User: The target is the Na+-translocating membrane potential-generating system MpsC domain-containing protein from Bacillales.

Target sequence: MEKSIQSELSSYIGRLFRDNFGKGPASVYVSIKADYVVIHLRDFLAPMERVLVSKHQNLMVEETRDLLMEELLPDIKATLRVRLDTEIDELYYDWSLSNRSGIILARINANELKEEDDYPEKDNVHEPFAE

Starting nanobody, numbered sequentially along the chain: QVQLVESGGGLVQPGGSLRLSCAASGFTISRHVMSWVRQAPGEGFEWVSSITPDGIALDGDSAKGRFTTSRDDAKNTLYLQMSNLQPEDTGVYYCATLKAFGVSGGSSSWGQGTQVTVSS

Structure prediction before any mutation:
């Protein structure tokens, strides 16, 4: 059965977090717009991390997550490259540990030949993002 | 010194509108992914929208069709135009940068937030 690429990526990210952090996020939302992939993670804190946050040790959890994410981002980047058949130029991310959410934003197709003509999507983002 | 200052929040009735501003200093916002995030009372943070250096606005499902994110590069200011506000939109709205991997200047910054209250 053929699933959307967004659904496949969501499943992959969920499993990756579960396998590496002991708990996957409750939801992973992937959308692809223009040259960007947006990955929104909700409720991903493991039970041990929730205890540490409740004891005001947010900085320790954040630092640990950042270090572990540095190990995971190459895998995420490689998977995006293969599944989307494109290069990943830049990655951005942030966590909010008290809200148990995170975002990863990846720029794709940045190394496609830079045509002298402006990309059509360089028109101001005025379409309804209402998709 | 990097600073993000949100403003424009307030009390509004259901169905109303607000425009939030985020004035940035100490860095150029058009070189970063800028985001709006919100936190409802007793809940975690929710991503509302982002705007990329290329000027592409990316919004979350809860903001779809009601919120417009924009940027004025000359004023170094990020905006969130909110319309048809409902009680579940109540919360503190923050302006933030995202961390960048593999690129210098990858730290994130958050403002102090501005309160939006939707109540009759």
């Amino acid at each position: 059965m053929e699933k959307s690429i967004q659904s496949e990526l969501s499943s992959y990210i969920g499993r990756l977090f579960r396998d590496n952090f002991g708990k996957g996020p409750a939801s992973v939302y992937v959308s692809i717009k223009a040259d960007y992939v947006v990955i929104h993670l909700r409720d991903f804190l493991a039970p041990m991390e929730r205890v540490l946050v409740s004891k005001h040790q947010n900085l320790m959890v954040e630092e640990t997550r950042d270090l572990l994410m540095e190990e995971l981002l190459p895998d995420i980047k490689a998977t995006l490259r293969v599944r989307l058949d494109t290069e990943i130029d830049e990655l951005y991310y942030d966590w909010s540990l008290s809200n148990r959410s995170g975002i990863i934003l990846a720029r794709i197709n940045a190394n496609e030949l830079k045509e002298e003509d402006d990309y059509p999507e360089k028109d101001n983002v005025h379409e309804p993002f209402a998709e | 010194q990097v600073q993000l200052v949100e403003s424009g929040g307030g009390l509004v009735q259901p169905g109303g509108s607000l425009r939030l501003s985020c004035a940035a200093s100490g860095f150029t916002i058009s070189r970063h992914v800028m985001s709006w995030v919100r936190q409802a009372p007793g809940e975690g943070f929710e991503w509302v929208s982002s705007i990329t250096p290329d000027g592409i606005a990316l919004d979350g499902d809860s903001a779809k069709g009601r919120f417009t994110t924009s940027r004025d590069d000359a004023k170094n200011t990020l905006y969130l135009q909110m319309s048809n506000l409902q009680p579940e939109d109540t919360g503190v709205y923050y302006c933030a940068t995202l961390k960048a991997f593999g690129v210098s200047g990858g730290s994130s910054s958050w403002g102090q937030g501005t309160q939006v209250t939707v109540s009759s």

Reply: All structures and effects on binding here are computed estimates, untested by experiment.

User: What does V33T+L58Y+D59P+T97S do to the nanobody?

Reply: It is inferior by the score. The substitutions span all three CDRs, but neither sequence docks convincingly, so contacts cannot explain the drop. The starting nanobody remains the parent sequence.

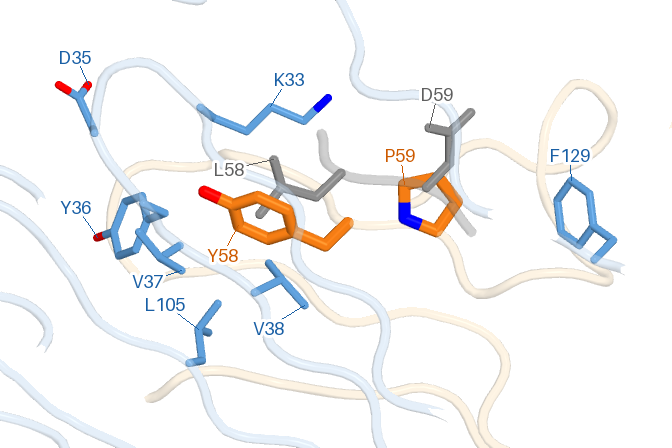
L58Y+D59P near target Lys33, Tyr36 and Val38, with old side chains gray, new ones orange and target residues blue. In every panel, a dashed line is a polar contact in that particular model; the text follows the consensus of the predictions, so the two can differ.

User: How about A57G+L58Y+F101H+S108D?

Reply: This variant also scores as inferior and is dropped. It alters CDR2 and CDR3 without yielding a reliable pose to interpret.

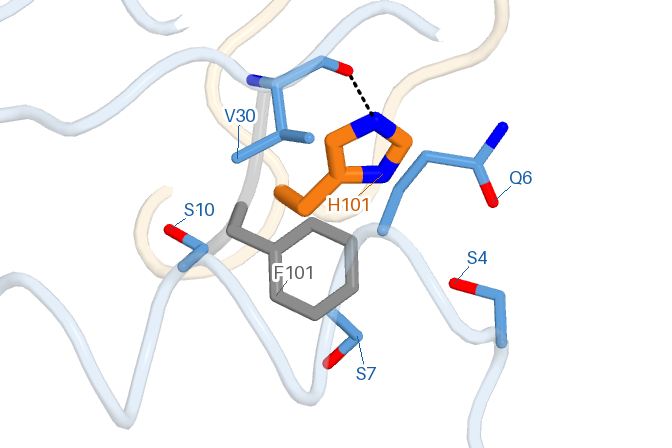
F101H near target Gln6, Ser7 and Ser10, with the old binder overlaid on the new pose.

User: And L58G+F101V?

Reply: The score is inferior, so the parent sequence stands. Hydrophobic bulk is removed from CDR2 and CDR3, but the placement on the target remains too uncertain to say why that matters.

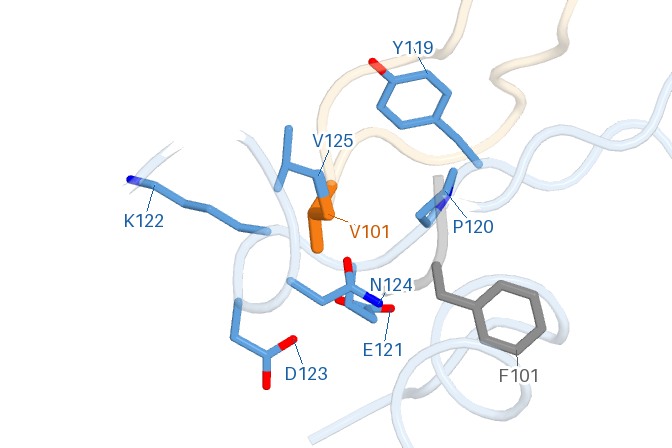
F101V near target Tyr119, Pro120 and Glu121, with the old binder overlaid on the new pose.

User: What comes of G55E+F101H?

Reply: The score is essentially unchanged. An acid in CDR2 and a more polar ring in CDR3 leave the binding mode unresolved, and neither is kept.

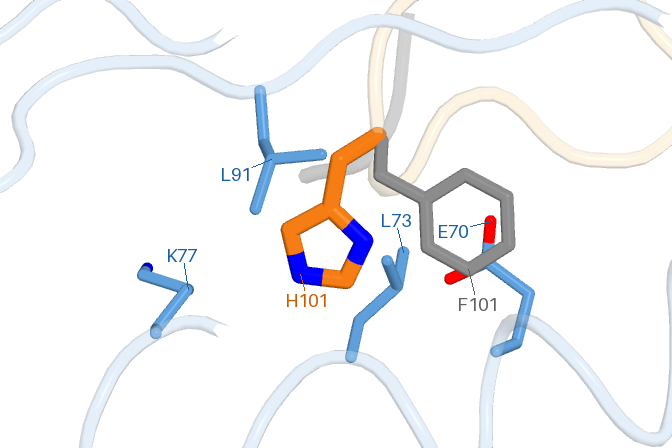
F101H near target Glu70, Leu73 and Leu91, with the old binder overlaid on the new pose.

User: What about K99Q+A100V?

Reply: It is superior by the score and becomes the parent sequence. A defined pose now appears. In CDR3, Gln99 rests against target Tyr93 and hydrogen bonds to it, including backbone to backbone, while Val100 lies against target Tyr92. This suggests that CDR3 pairs with the edge of a target strand. Valine suits an extended backbone, though either substitution could be responsible.

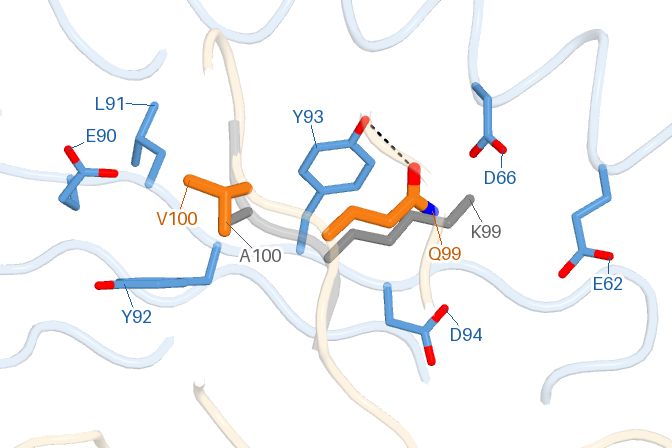
K99Q+A100V beside target Tyr92, Tyr93 and Asp94.

User: How does R31K+L98W fare?

Reply: It is far inferior by the score and is discarded, with the pose no longer reliable. The parent's Arg31, in CDR1, has no lasting target contact, whereas Leu98 in CDR3 nestles among target Tyr92, Tyr93, Asp94, Ile103 and Leu105. Tryptophan may be too large for that space, although its effect is not isolated.

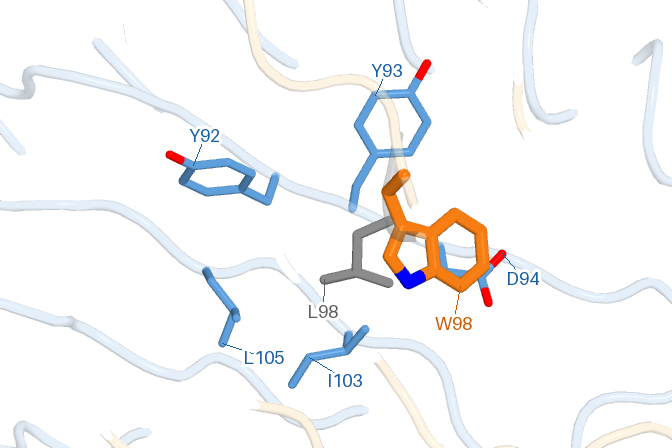
L98W near target Tyr92, Ile103 and Leu105, with the variant overlaid on the earlier pose.

User: And R31K+T52P+L98W+Q99K?

Reply: Again the score is far inferior, and the parent sequence stays. Besides repeating the previous pair, this replaces CDR2's Thr52, which touches target Tyr36, and Gln99, which bonds to target Tyr93. No credible pose remains. Since R31K+L98W already has that effect, little can be inferred about the other substitutions.

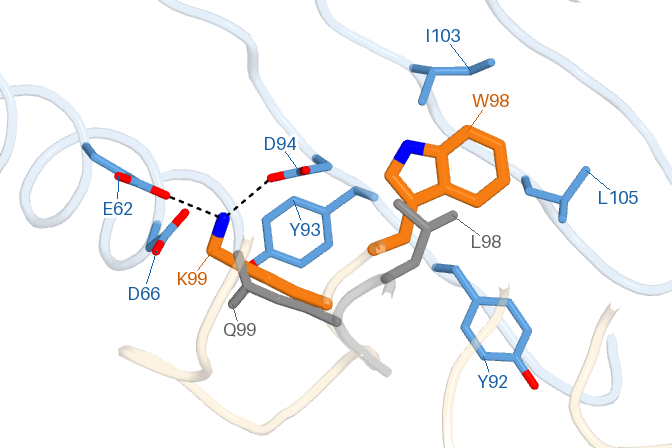
L98W+Q99K near target Asp66, Tyr93 and Leu105.

User: What happens with S50N+Q99R?

Reply: The variant is far superior by the score and takes over as the parent sequence. Arg99 keeps the backbone bond and packing with target Tyr93 and adds salt bridges to target Asp66 and Asp94. Its long, positive side chain plausibly suits this acidic patch. In CDR2, Asn50 lies against target Leu105, which serine only grazed, so it may share the credit.

The framework also engages: Gln39 hydrogen bonds to target Asn99, while Phe45 and Trp47 meet target Ser101. Meanwhile Trp47 leaves target His40, and Leu98 leaves target Ile103.

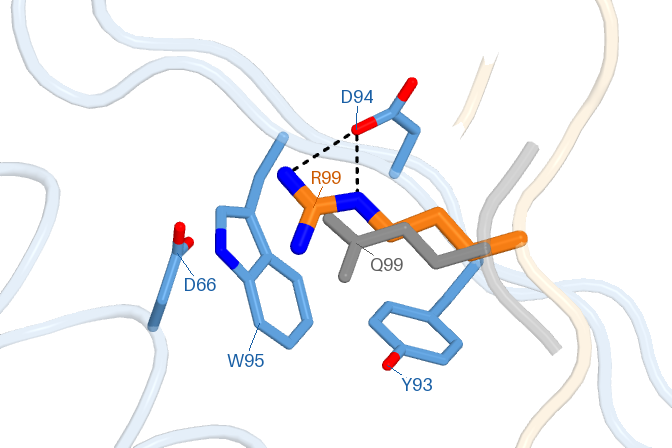
Q99R beside target Asp66, Tyr93 and Asp94.

User: What does H32R+T52P+A57T+T97V give?

Reply: A superior score, making this the new parent sequence. The substituted sites show little change in contacts. Pro52 sits against target Tyr36 as threonine did, and Thr57 retains the backbone hydrogen bond to target Lys33. Val97 still only brushes target Asp94, and Arg32 has no consistent partner.

The pose moves, however, so that Leu98 regains target Ile103 and Arg99 forms a salt bridge with target Glu70. The gain may come from reshaped loops seating better, with no single substitution identifiable as the cause.

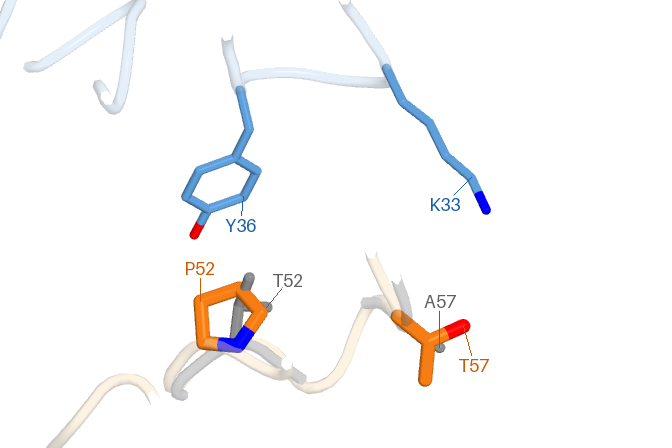
T52P+A57T beside target Lys33 and Tyr36, with the old binder overlaid on the new pose.

User: How about R32K+L58Q+F101L+S107I?

Reply: By the score it is far inferior, and it is dropped. The pose becomes uncertain. The parent's Arg32 and Ser107 have no stable contacts, but Leu58 lies across target Lys33, Tyr36, Val38 and Leu105. Phe101 fits against target Leu73, Pro74, Leu91 and Tyr93, with a backbone bond to Leu91. Making one hydrophobic anchor polar and shrinking the other is a likely explanation.

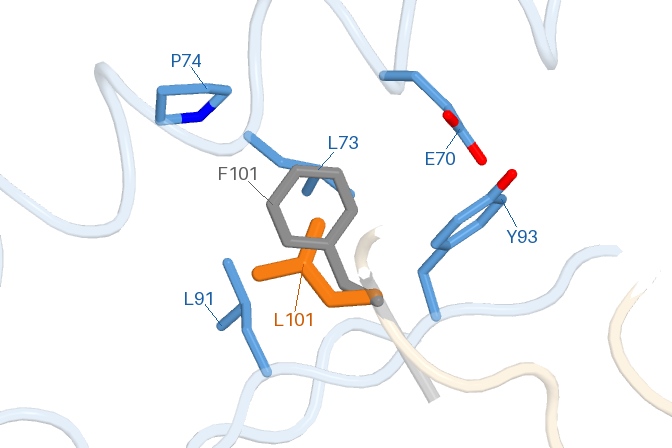
F101L near target Leu73, Pro74, Leu91 and Tyr93.

User: And R31N+L58Q?

Reply: This is far inferior by the score too, so the parent sequence holds. Gln58 still meets target Lys33, Tyr36 and Val38 but loses Leu105, suggesting that an amide suits this largely nonpolar surface poorly. As the binder shifts, Val33 picks up target Leu105 and Trp110 picks up target Ser96, but Gln39 and Phe45 lose their hydrogen bonds to target Asn99 and Ser101. Neither residue at binder position 31 has a persistent contact, though an indirect effect is possible.

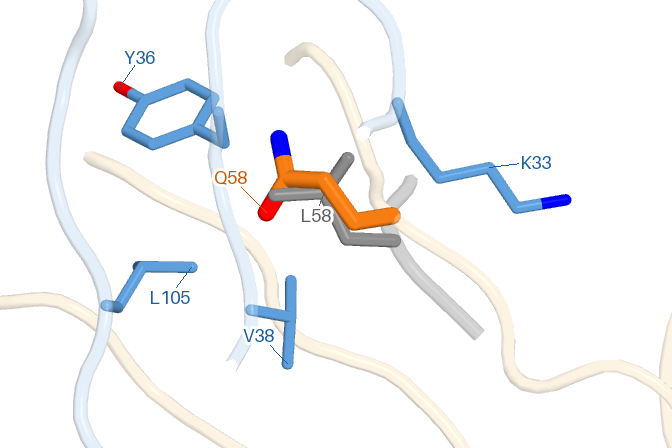
L58Q beside target Lys33, Tyr36, Val38 and Leu105.

User: What about R31G+L98F?

Reply: The score marks it as far inferior, and neither substitution is kept. Phe98 retains leucine's partners and adds target Asp94, but the binder shifts. Pro53 reaches target Tyr92, and Asp59 and Asp61 engage target Lys33, while the same framework bonds to target Asn99 and Ser101 disappear.

The larger ring may push the binder out of position. Gly31 could also loosen CDR1, despite making no regular target contact. Every variant so far that replaces Arg31 is far inferior, so its role cannot be dismissed.

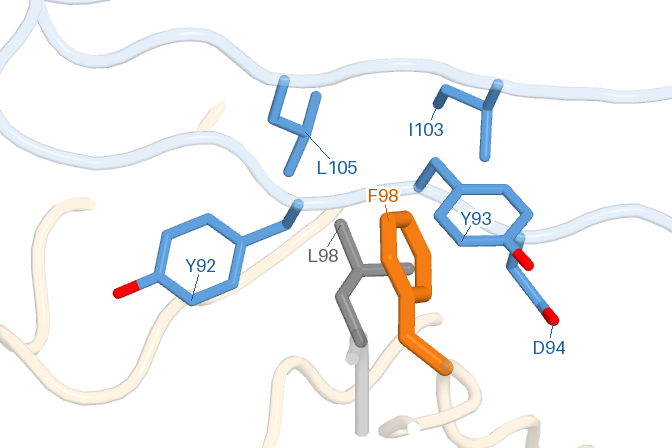
L98F among target Tyr92, Tyr93, Ile103 and Leu105.

User: How does L98I+F101Y compare?

Reply: It is inferior to the parent sequence by the score and is set aside. Ile98 touches target Tyr92 and Asp94 but gives up Tyr93, Ile103 and Leu105, so branching nearer the backbone seems to fit less well. Tyr101 preserves phenylalanine's contacts and adds target Glu70, while Arg99 loses its salt bridge to that residue. In the shifted pose, Trp47 also trades packing against target Gly102 for a hydrogen bond to target Ser101. Either substitution could contribute.

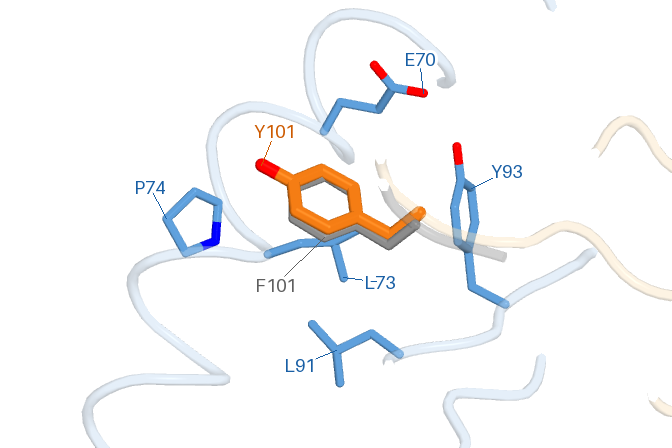
F101Y beside target Glu70, Leu73, Pro74 and Leu91.

User: What does T28K+F101R do?

Reply: It gives a far inferior score, leaving the parent sequence in place. No dependable pose survives. Thr28 in CDR1 has no lasting contact to lose, so suspicion falls on Arg101, which puts a charge where phenylalanine meets target Leu73, Pro74, Leu91 and Tyr93. That mostly hydrophobic site probably accommodates it poorly.

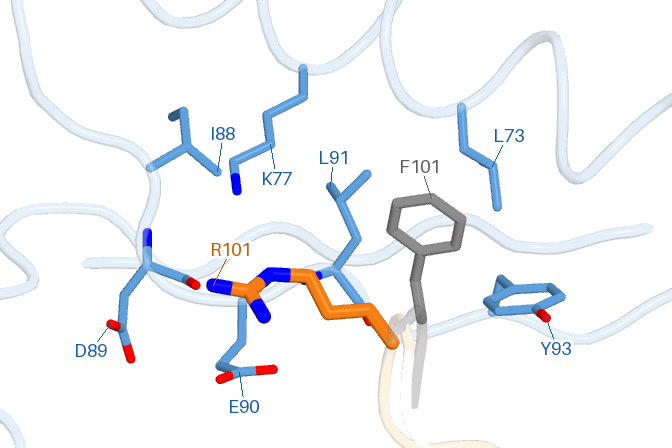
F101R near target Leu73, Leu91 and Tyr93, with the variant overlaid on the earlier pose.

User: And I56V+V100F?

Reply: The result is inferior by the score and is not carried forward. In CDR2, Val56 settles against target Tyr36, where isoleucine only skimmed Lys33, Ala34 and Tyr36. Phe100 keeps target Tyr92 and adds Glu90. Yet the pose moves, separating Leu98 from target Tyr93 and breaking Arg99's salt bridge to target Glu70. The local gains may come at the expense of the fit along CDR3.

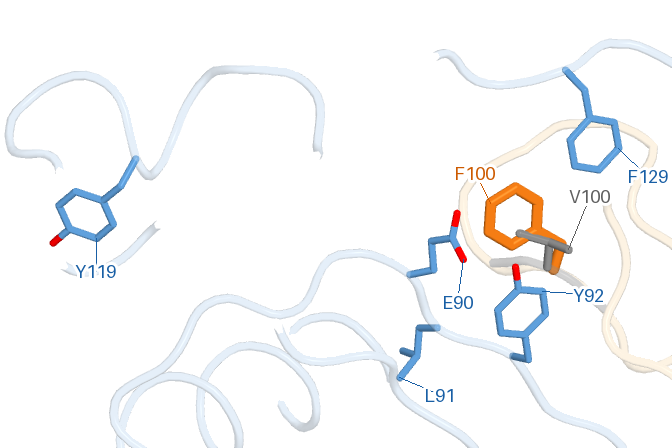
V100F beside target Glu90, Leu91 and Tyr92.

User: What comes of V33Y+N50V?

Reply: The score is far inferior, so the parent sequence is retained. Its Val33 in CDR1 touches target Tyr92, and its Asn50 touches target Leu105, but the variant cannot be placed reliably. Tyrosine may crowd the interface, or valine may fit position 50 poorly, and the effects cannot be separated.

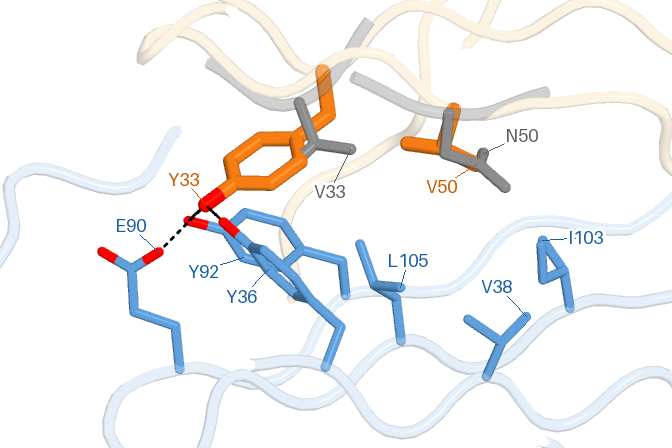
V33Y+N50V near target Tyr36, Tyr92 and Leu105.

User: Which design is best overall?

Reply: The one carrying H32R+S50N+T52P+A57T+T97V+K99R+A100V, which is far superior to the start by the score and has a confidently predicted interface.

Final sequence: QVQLVESGGGLVQPGGSLRLSCAASGFTISRRVMSWVRQAPGEGFEWVSNIPPDGITLDGDSAKGRFTTSRDDAKNTLYLQMSNLQPEDTGVYYCAVLRVFGVSGGSSSWGQGTQVTVSS

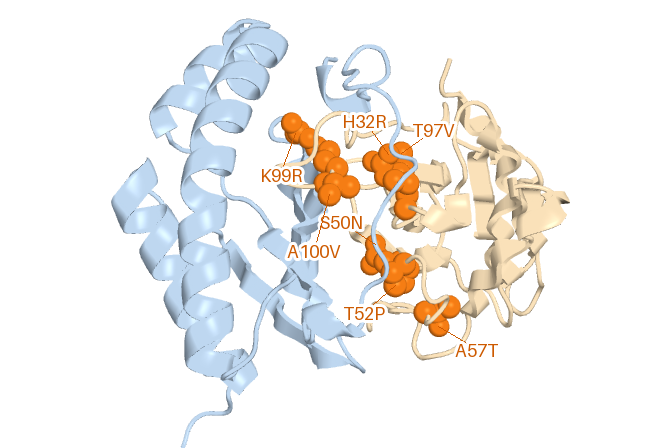
The whole final complex, with the target pale blue, the binder pale orange and side chains that differ from the start as orange spheres.

User: What does this target want from a binder?

Reply: The predictions favor a CDR3 that runs along the target's Leu91 to Tyr93 strand, making backbone bonds from binder positions 99 and 101. Leucine suits position 98, against target Tyr92, Tyr93, Ile103 and Leu105. Position 99 favors arginine reaching the helical target residues Asp66 and Glu70. A compact valine suits 100, and phenylalanine at 101 fits against target Leu73 and Pro74.

In CDR2, they favor hydrophobic Leu58 against target Tyr36, Val38 and Leu105, supported by Asn50, Pro52 and a salt bridge from Asp54 to target Arg107. Framework Gln39, Phe45 and Trp47 hold the target around Asn99 and Ser101, while Ser108 and Trp110 hydrogen bond to target Asp94.

The predictions disfavor variants with aromatics at binder positions 33, 98 or 100, glutamine at 58, a charge at 101, or a replacement for Arg31, although each comes paired with other substitutions. Extra local contacts appear to be a poor trade when they displace Arg99's salt bridges or the framework's hydrogen bonds.